The binder covers a surface of a YokE-like PH domain-containing protein from Bacilli where a helix, a strand and neighboring loops present hydrophobic side chains among charged and polar ones. All structures here are predictions, and the binding outcomes are computed from them rather than measured.

Target sequence: MDREDIILKLKEYISVKENRVVEKETPISNISFALMRDRLVGKGRILEENLNIPYYIIDVKSGFLNKNSAIVFIKWNIDKLEIYAYANEGLINQHTADEVVEYLVEKIINPV

Starting minibinder, 64 residues: SIEAELAELRRQIMLLKILEKETEALLRARGKPGKINGGDPFLRKIRKTLREAQEKYEAVKRRQ

Backbone model:
């Protein structure tokens, strides 16, 4: 899957402005695809599990009364995660997608 | 090409077998070994996906 395919996957769940998609690549060590799923449970709602590529798509609620939603695509590749996220920011950019990505990465890597 | 498709299917099958073993290990670690035999929806999805990939591999191989 390339970037264009991933943006199409995000568009299945949220209206996306492509220049506002947050992209992050994070190294990992000794974190399996199954363990990652276990660490994501309770952090958001898993919308899609693709076991062949592999990746997860997860809906993370944040902000006031959990009314803001970020859609996060996470591709697992043995030694790294490739993460693409989008959140509706309205007219004022609140960096919601950036903050959600940092939160999820922390919970995957340091689940305390 | 057929060879590229077979190589990708072998990669997928290898990863799915690893995922199956790791999910079984997680279930044991959580005190749920009885779910290894069919009570866990995620493990069931892994095993179904693995069977489908193996079947597709054999079907593509027959096209050679």
């Amino acid at each position: 899957m390339d970037r264009e395919d991933i943006i199409l996957k995000l568009k299945e769940y949220i209206s996306v402005k492509e220049n506002r998609v947050v992209e992050k690549e994070t190294p990992i060590s000794n974190i399996s695809f199954a363990l990652m799923r276990d660490r994501l449970v309770g952090k958001g709602r898993i919308l899609e599990e693709n076991l062949n590529i592999p990746y997860y798509i997860i809906d993370v609620k944040s902000g006031f009364l959990n009314k803001n939603s970020a859609i996060v695509f996470i591709k697992w590749n043995i030694d790294k995660l490739e993460i693409y996220a989008y959140a509706n920011e309205g007219l004022i950019n609140q960096h919601t997608a950036d903050e959600v990505v940092e939160y999820l990465v922390e919970k995957i890597i340091n689940p305390v | 090409s057929i060879e590229a498709e077979l190589a990708e299917l072998r990669r997928q099958i290898m990863l799915l077998k690893i995922l199956e073993k790791e999910t079984e290990a997680l279930l044991r670690a959580r005190g749920k070994p009885g779910k290894i035999n069919g009570g866990d929806p995620f493990l069931r999805k892994i095993r179904k996906t693995l069977r489908e990939a193996q079947e597709k591999y054999e079907a593509v191989k027959r096209r050679q």

The binder's first helix runs from Arg11, beside target Asn52, to Arg30, paired with target Asp38. Its third helix supplies Phe42, Lys45, Ile46 and Thr49, which all touch target Leu51. Each mutant is made from, and compared with, the best design so far, called the template. Mutated positions always belong to the binder.

## Mutant 1: Glu22 and Phe42

Serine in place of Glu22, with aspartate in place of Phe42, is predicted to impair binding. In the template, Glu22 hydrogen-bonds to target Ser32, and Phe42 rests against target Ala34, Arg37, Glu49 and Leu51. The mutant cannot be placed reliably. Trading a ring for a charge near Glu49 may be costly, though the mutations are not separated.

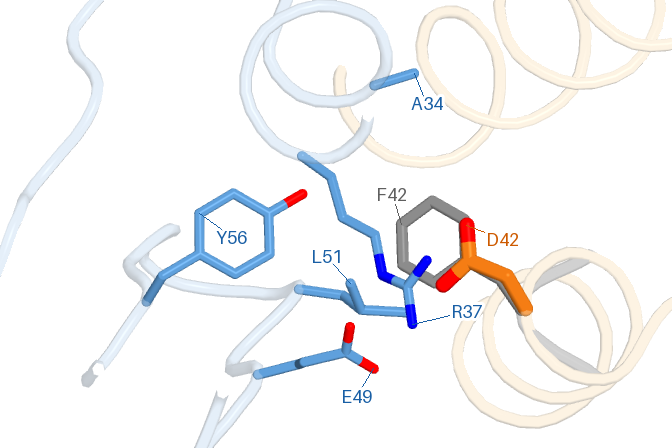
Aspartate in place of Phe42, overlaid on the template's pose near target Ala34, Arg37, Glu49 and Leu51, with the old side chain gray, the new orange and target residues blue. In every panel, a dashed line is a polar contact in that particular model; only those that persist from model to model count as bonds in the text.

## Mutant 2: Leu16

With tryptophan in place of Leu16, predicted binding is weaker. The leucine lies against target Leu51, whereas the mutant has no dependable docking position. The large indole may fit this spot poorly.

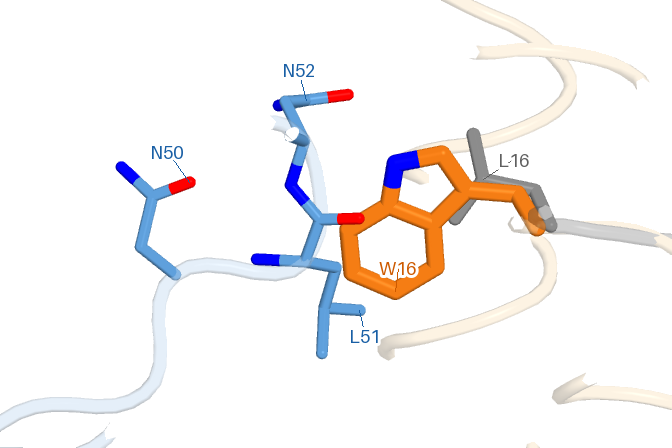
Tryptophan in place of Leu16, overlaid on the template's pose near target Leu51 and Asn52.

## Mutant 3: Arg11 and Thr49

Asparagine in place of Arg11 and valine in place of Thr49 give a poorer predicted binder. Arg11 hydrogen-bonds to the backbone of target Asn52, and Thr49 touches target Leu51. The mutant's placement is uncertain, and either mutation could be responsible.

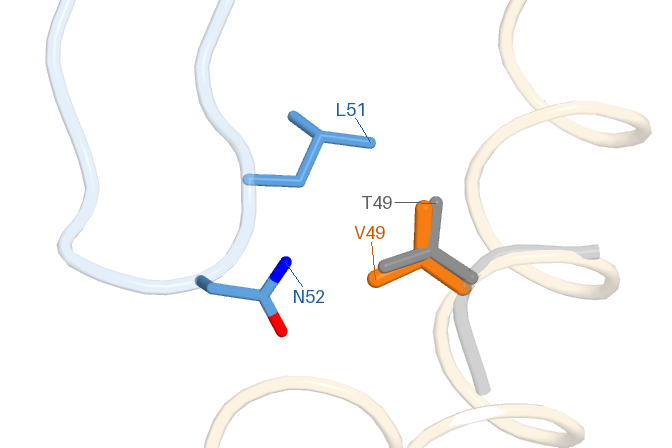
Valine in place of Thr49, with target Leu51 and Asn52.

## Mutant 4: Arg11 and Leu16

Histidine in place of Arg11, together with methionine in place of Leu16, is predicted to be deleterious. Both original residues meet the target's Leu51–Asn52 loop. Methionine remains hydrophobic, but without a trustworthy model of the complex, neither mutation's role is clear.

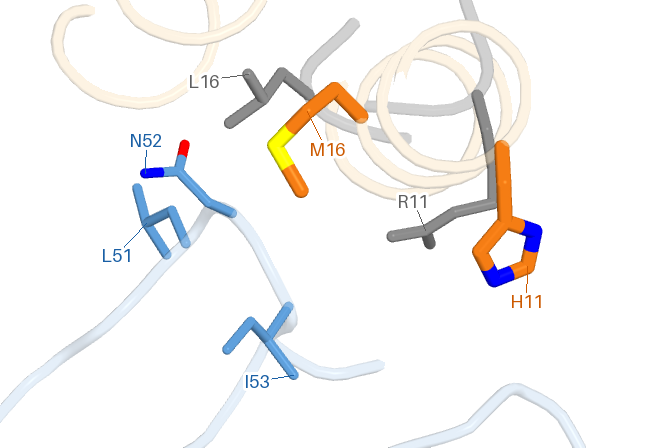
Histidine in place of Arg11 and methionine in place of Leu16, with target Leu51, Asn52 and Ile53.

## Mutant 5: Arg11 and Leu19

Glutamine in place of Arg11, with methionine in place of Leu19, is predicted to improve binding greatly. Leu19 touches target Phe33 and Ala34, while Met19 reaches Phe33, Leu51, Pro54 and Trp76. Binder Leu15, Thr23 and Phe42 gain contacts with target Ile78, Ala34 and Phe33, respectively.

Gln11 makes no lasting contact, and the hydrogen bonds from binder Arg11 and Lys45 to the target backbone disappear. Long, flexible methionine plausibly settles better into this hydrophobic patch, though it is not tested alone. This mutant becomes the template.

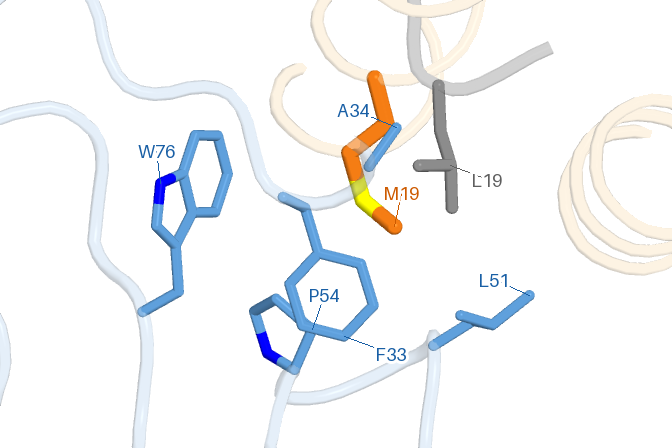
Methionine in place of Leu19, with target Phe33, Ala34, Leu51, Pro54 and Trp76.

## Mutant 6: Leu16

Phenylalanine in place of Leu16 is predicted to be very harmful. Leucine's contact with target Leu51 gives way to an uncertain binding position. As with tryptophan, a rigid ring seems a poor substitute despite being hydrophobic.

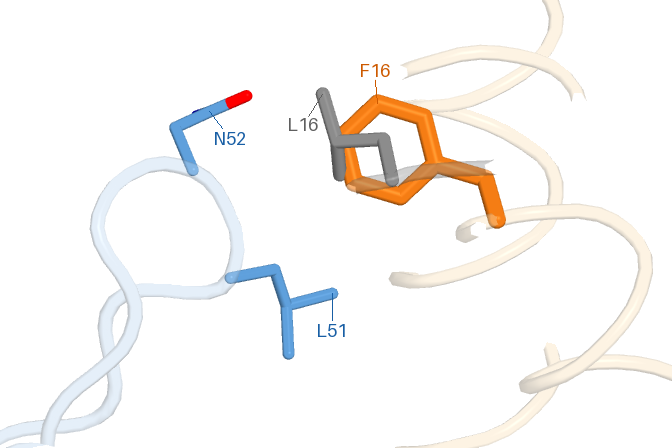
Phenylalanine in place of Leu16, with target Leu51 and Asn52.

## Mutant 7: Leu15

Predicted binding is much weaker with glutamine in place of Leu15. Leucine leans on target Ile78, but glutamine finds no steady partner. Binder Gln12, Met19 and Thr23 also lose touch with target Asn52, Trp76 and Ala34, respectively.

Binder Leu26 gains contact with target Asp38, and Lys45 regains its backbone hydrogen bond to target Glu49, but these do not compensate. Nonpolar Leu15 probably helps seat the first helix.

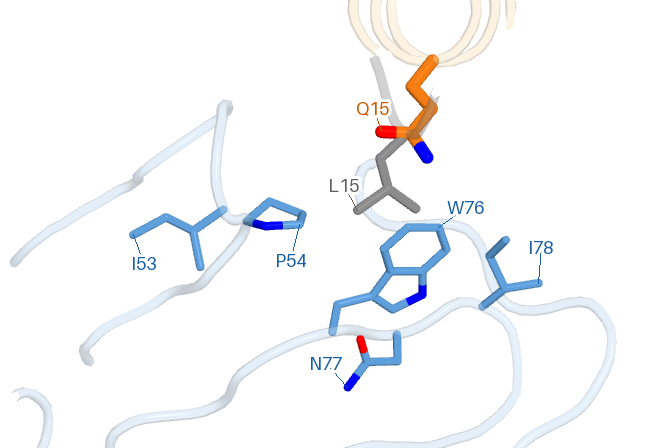
Glutamine in place of Leu15, with target Pro54, Trp76 and Ile78.

## Mutant 8: Leu16

Lysine in place of Leu16 is predicted to impair binding. It touches target Asn52 and hydrogen-bonds to both that residue and the Leu51 backbone, but gives up leucine's nonpolar contact with Leu51. Polar bonds, which compete with water, apparently do not repay that loss.

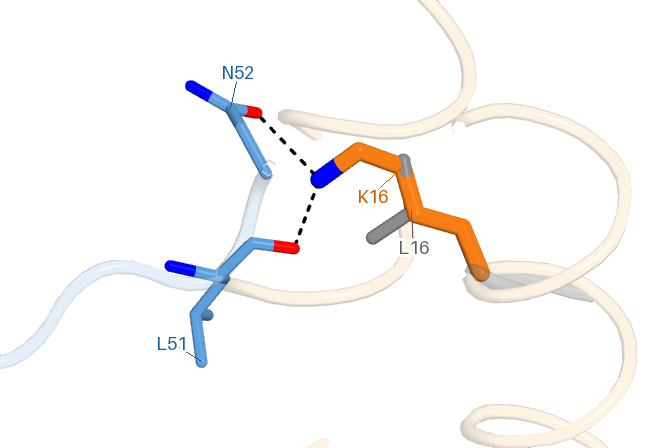
Lysine in place of Leu16, with target Leu51 and Asn52.

## Mutant 9: Glu22 and Phe42

Valine in place of Glu22 and leucine in place of Phe42 make a far poorer predicted binder. In the template, Glu22 touches target Ser32, and Phe42 spans target Phe33, Ala34, Arg37, Glu49 and Leu51. No reliable complex emerges. Leucine may cover too little surface, or valine, which helices disfavor, may be at fault.

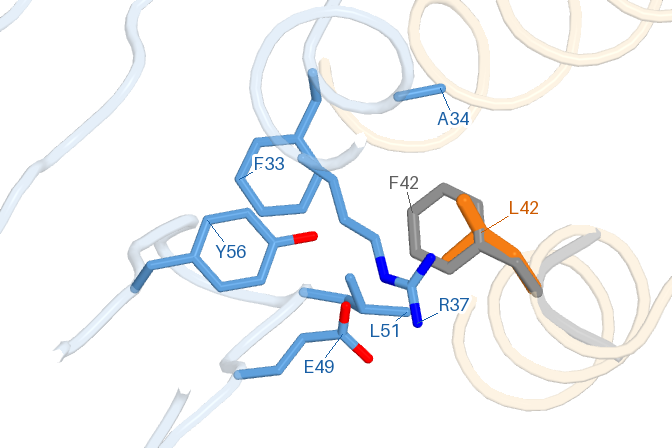
Leucine in place of Phe42, overlaid on the template's pose near target Phe33, Ala34, Arg37, Glu49 and Leu51.

## Mutant 10: Gln12

Histidine in place of Gln12 is predicted to be strongly deleterious. Glutamine lies against target Asn52, and the mutant's docking is unresolved. A ring may adapt less well to this loop, though that modest contact hardly explains so large an effect.

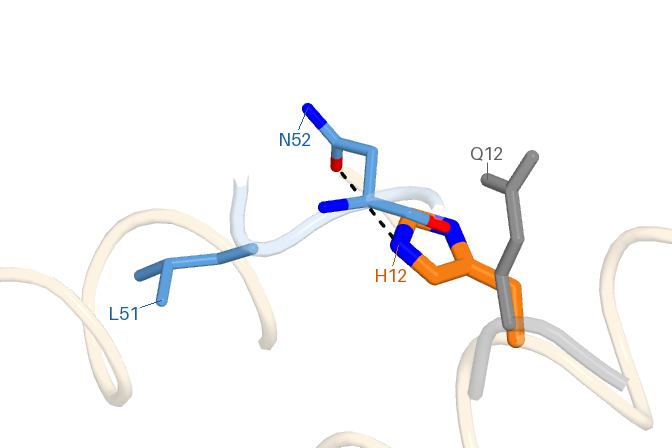
Histidine in place of Gln12, with target Leu51 and Asn52.

## Mutant 11: Glu22

Glycine in place of Glu22 is predicted to be beneficial. Glutamate rests against target Ser32, which glycine only grazes. Removing bulk or charge may ease the fit, but no new contact accounts for the gain. This mutant becomes the template.

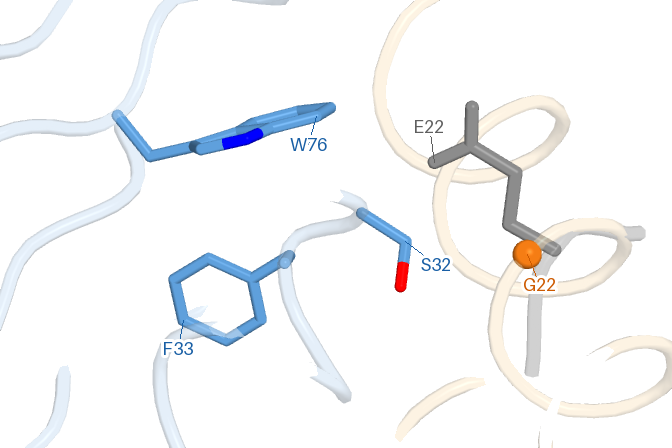
Glycine in place of Glu22, with target Ser32, Phe33 and Trp76.

## Mutant 12: Gln12 and Arg30

With tyrosine in place of Gln12 and phenylalanine in place of Arg30, predicted binding is far weaker. The mutant has no well-defined position on the target. Another ring replaces the glutamine beside target Asn52, and phenylalanine cannot keep arginine's salt bridge to target Asp38. Either could matter.

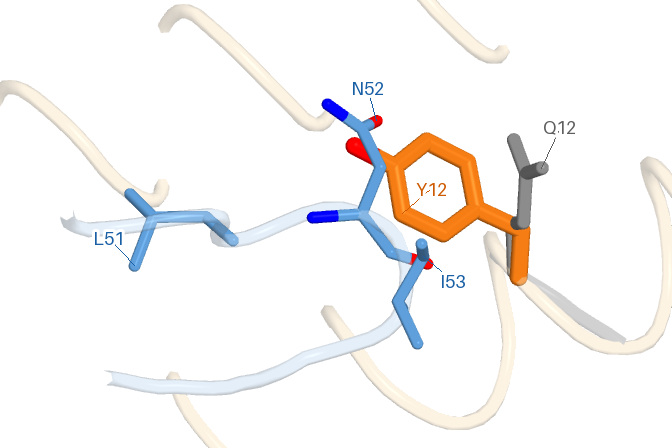
Tyrosine in place of Gln12, overlaid on the template's pose near target Leu51, Asn52 and Ile53.

## Mutant 13: Leu26

Aspartate in place of Leu26 is predicted to impair binding severely. Leucine covers target Ala34 and Leu35, whereas aspartate hydrogen-bonds to target Ser32. Binder Phe42 also picks up a contact with target Glu49. As at position 16, a hydrogen bond seems a poor exchange for hydrophobic contact.

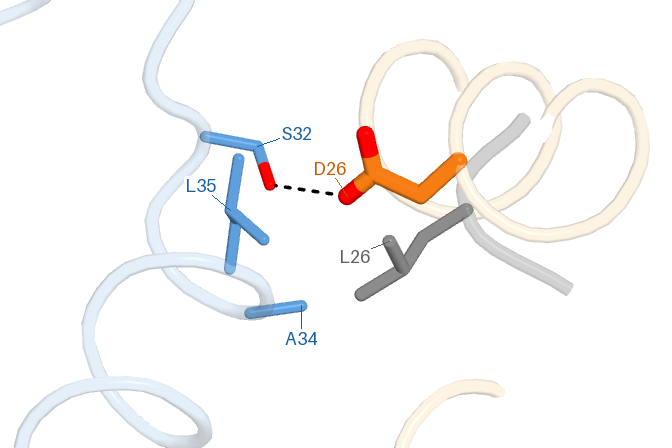
Aspartate in place of Leu26, with target Ser32, Ala34 and Leu35.

## Mutant 14: Met19 and Gly22

Arginine in place of Met19, with glutamate in place of Gly22, is predicted to be very harmful, and the complex cannot be modelled with confidence. Glutamate beside target Ser32 undoes the previous gain. Yet an earlier template docks with Glu22, which points to arginine, a charge aimed at target Phe33, Leu51, Pro54 and Trp76, as the likely larger problem.

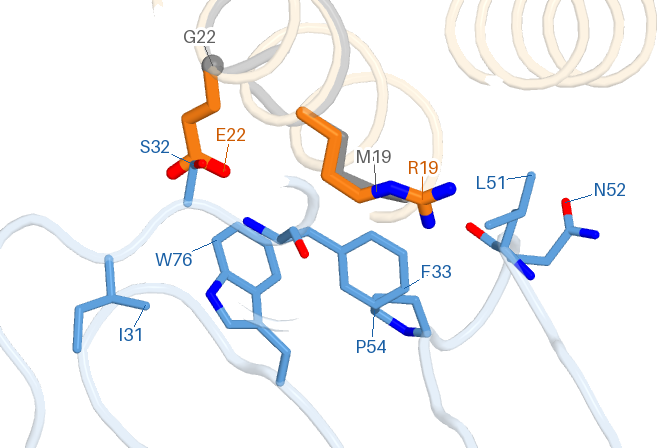
Arginine in place of Met19 and glutamate in place of Gly22, overlaid on the template's pose near target Ser32, Phe33, Leu51, Pro54 and Trp76.

## Mutant 15: Gly34 and Val60

Aspartate in place of Gly34 and alanine in place of Val60 yield a better predicted binder. These positions, in the binder's second and third helices, make no persistent target contact before or after. The contacts leave the gain unexplained, though an effect on the binder's own fold is possible. This mutant becomes the template.

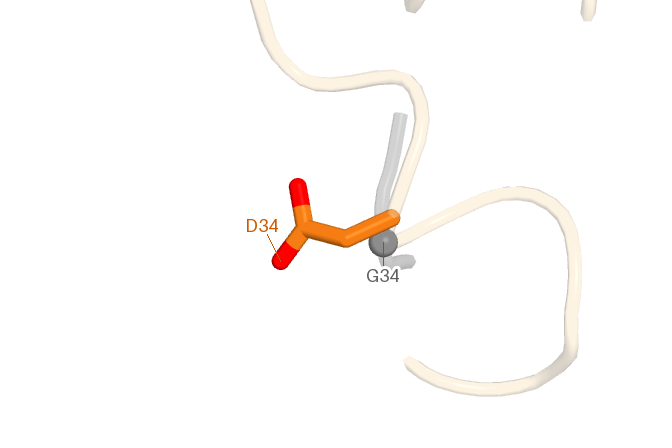
Aspartate in place of Gly34, with no target residue near enough to draw.

## Mutant 16: Met19 and Arg30

Predicted binding is much weaker with arginine in place of Met19 and asparagine in place of Arg30. Docking is again uncertain. A charge replaces methionine at the target's hydrophobic patch, while neutral asparagine cannot form the salt bridge to target Asp38. Their separate costs are unknown.

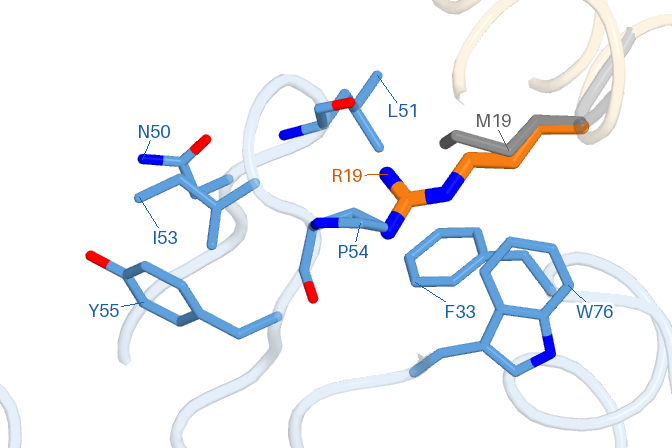
Arginine in place of Met19, overlaid on the template's pose near target Phe33, Leu51, Pro54 and Trp76.

## Mutant 17: Lys45

Valine in place of Lys45 is predicted to be highly deleterious. Lysine both lies along target Leu51 and forms a salt bridge with target Glu49. The mutant has no credible bound arrangement, probably because short, uncharged valine cannot fill this double role.

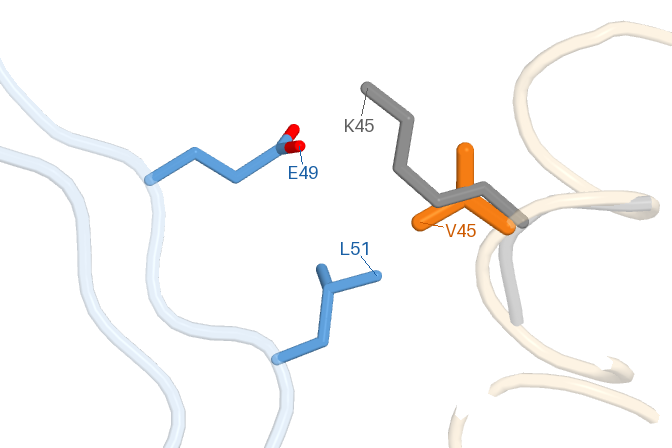
Valine in place of Lys45, overlaid on the template's pose near target Glu49 and Leu51.

## What the target wants

The best design is mutant 15, a far better predicted binder than the start, with a confidently modelled interface. It carries Gln11, Met19, Gly22, Asp34 and Ala60.

Final sequence: SIEAELAELRQQIMLLKIMEKGTEALLRARGKPDKINGGDPFLRKIRKTLREAQEKYEAAKRRQ

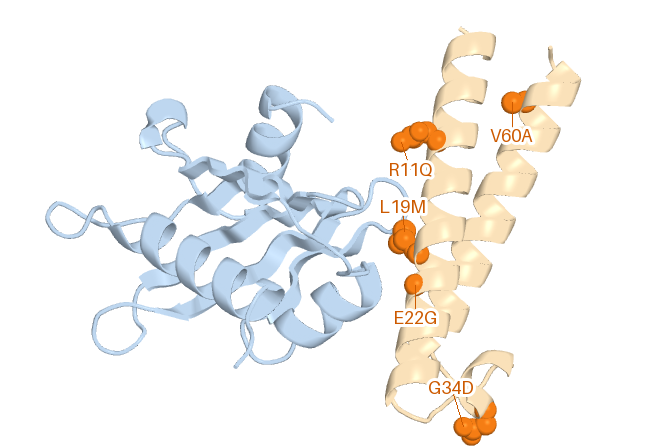
The final complex, with the target pale blue, the binder pale orange and side chains that differ from the start as orange spheres.

The predictions favor a hydrophobic center: binder Met19 against target Phe33, Leu51, Pro54 and Trp76, with leucines at 15, 16 and 26 meeting target Ile78, Leu51 and the Ala34–Leu35 pair, respectively. Binder Phe42 covers target Phe33, Ala34, Arg37 and Leu51, while Thr23 and Thr49 touch target Ala34 and Leu51.

Around that center, they favor binder Gln12 beside target Asn52, glycine at 22, and long, positive side chains at 45 and 30 for target Glu49 and Asp38. The evidence for positions 19, 30 and 42 comes only from paired mutations.

The predictions disfavor rings at binder positions 12 and 16, valine at 45, and polar or charged replacements for the interface leucines or Met19. At 16 and 26, even new hydrogen bonds do not make up for the lost nonpolar contact.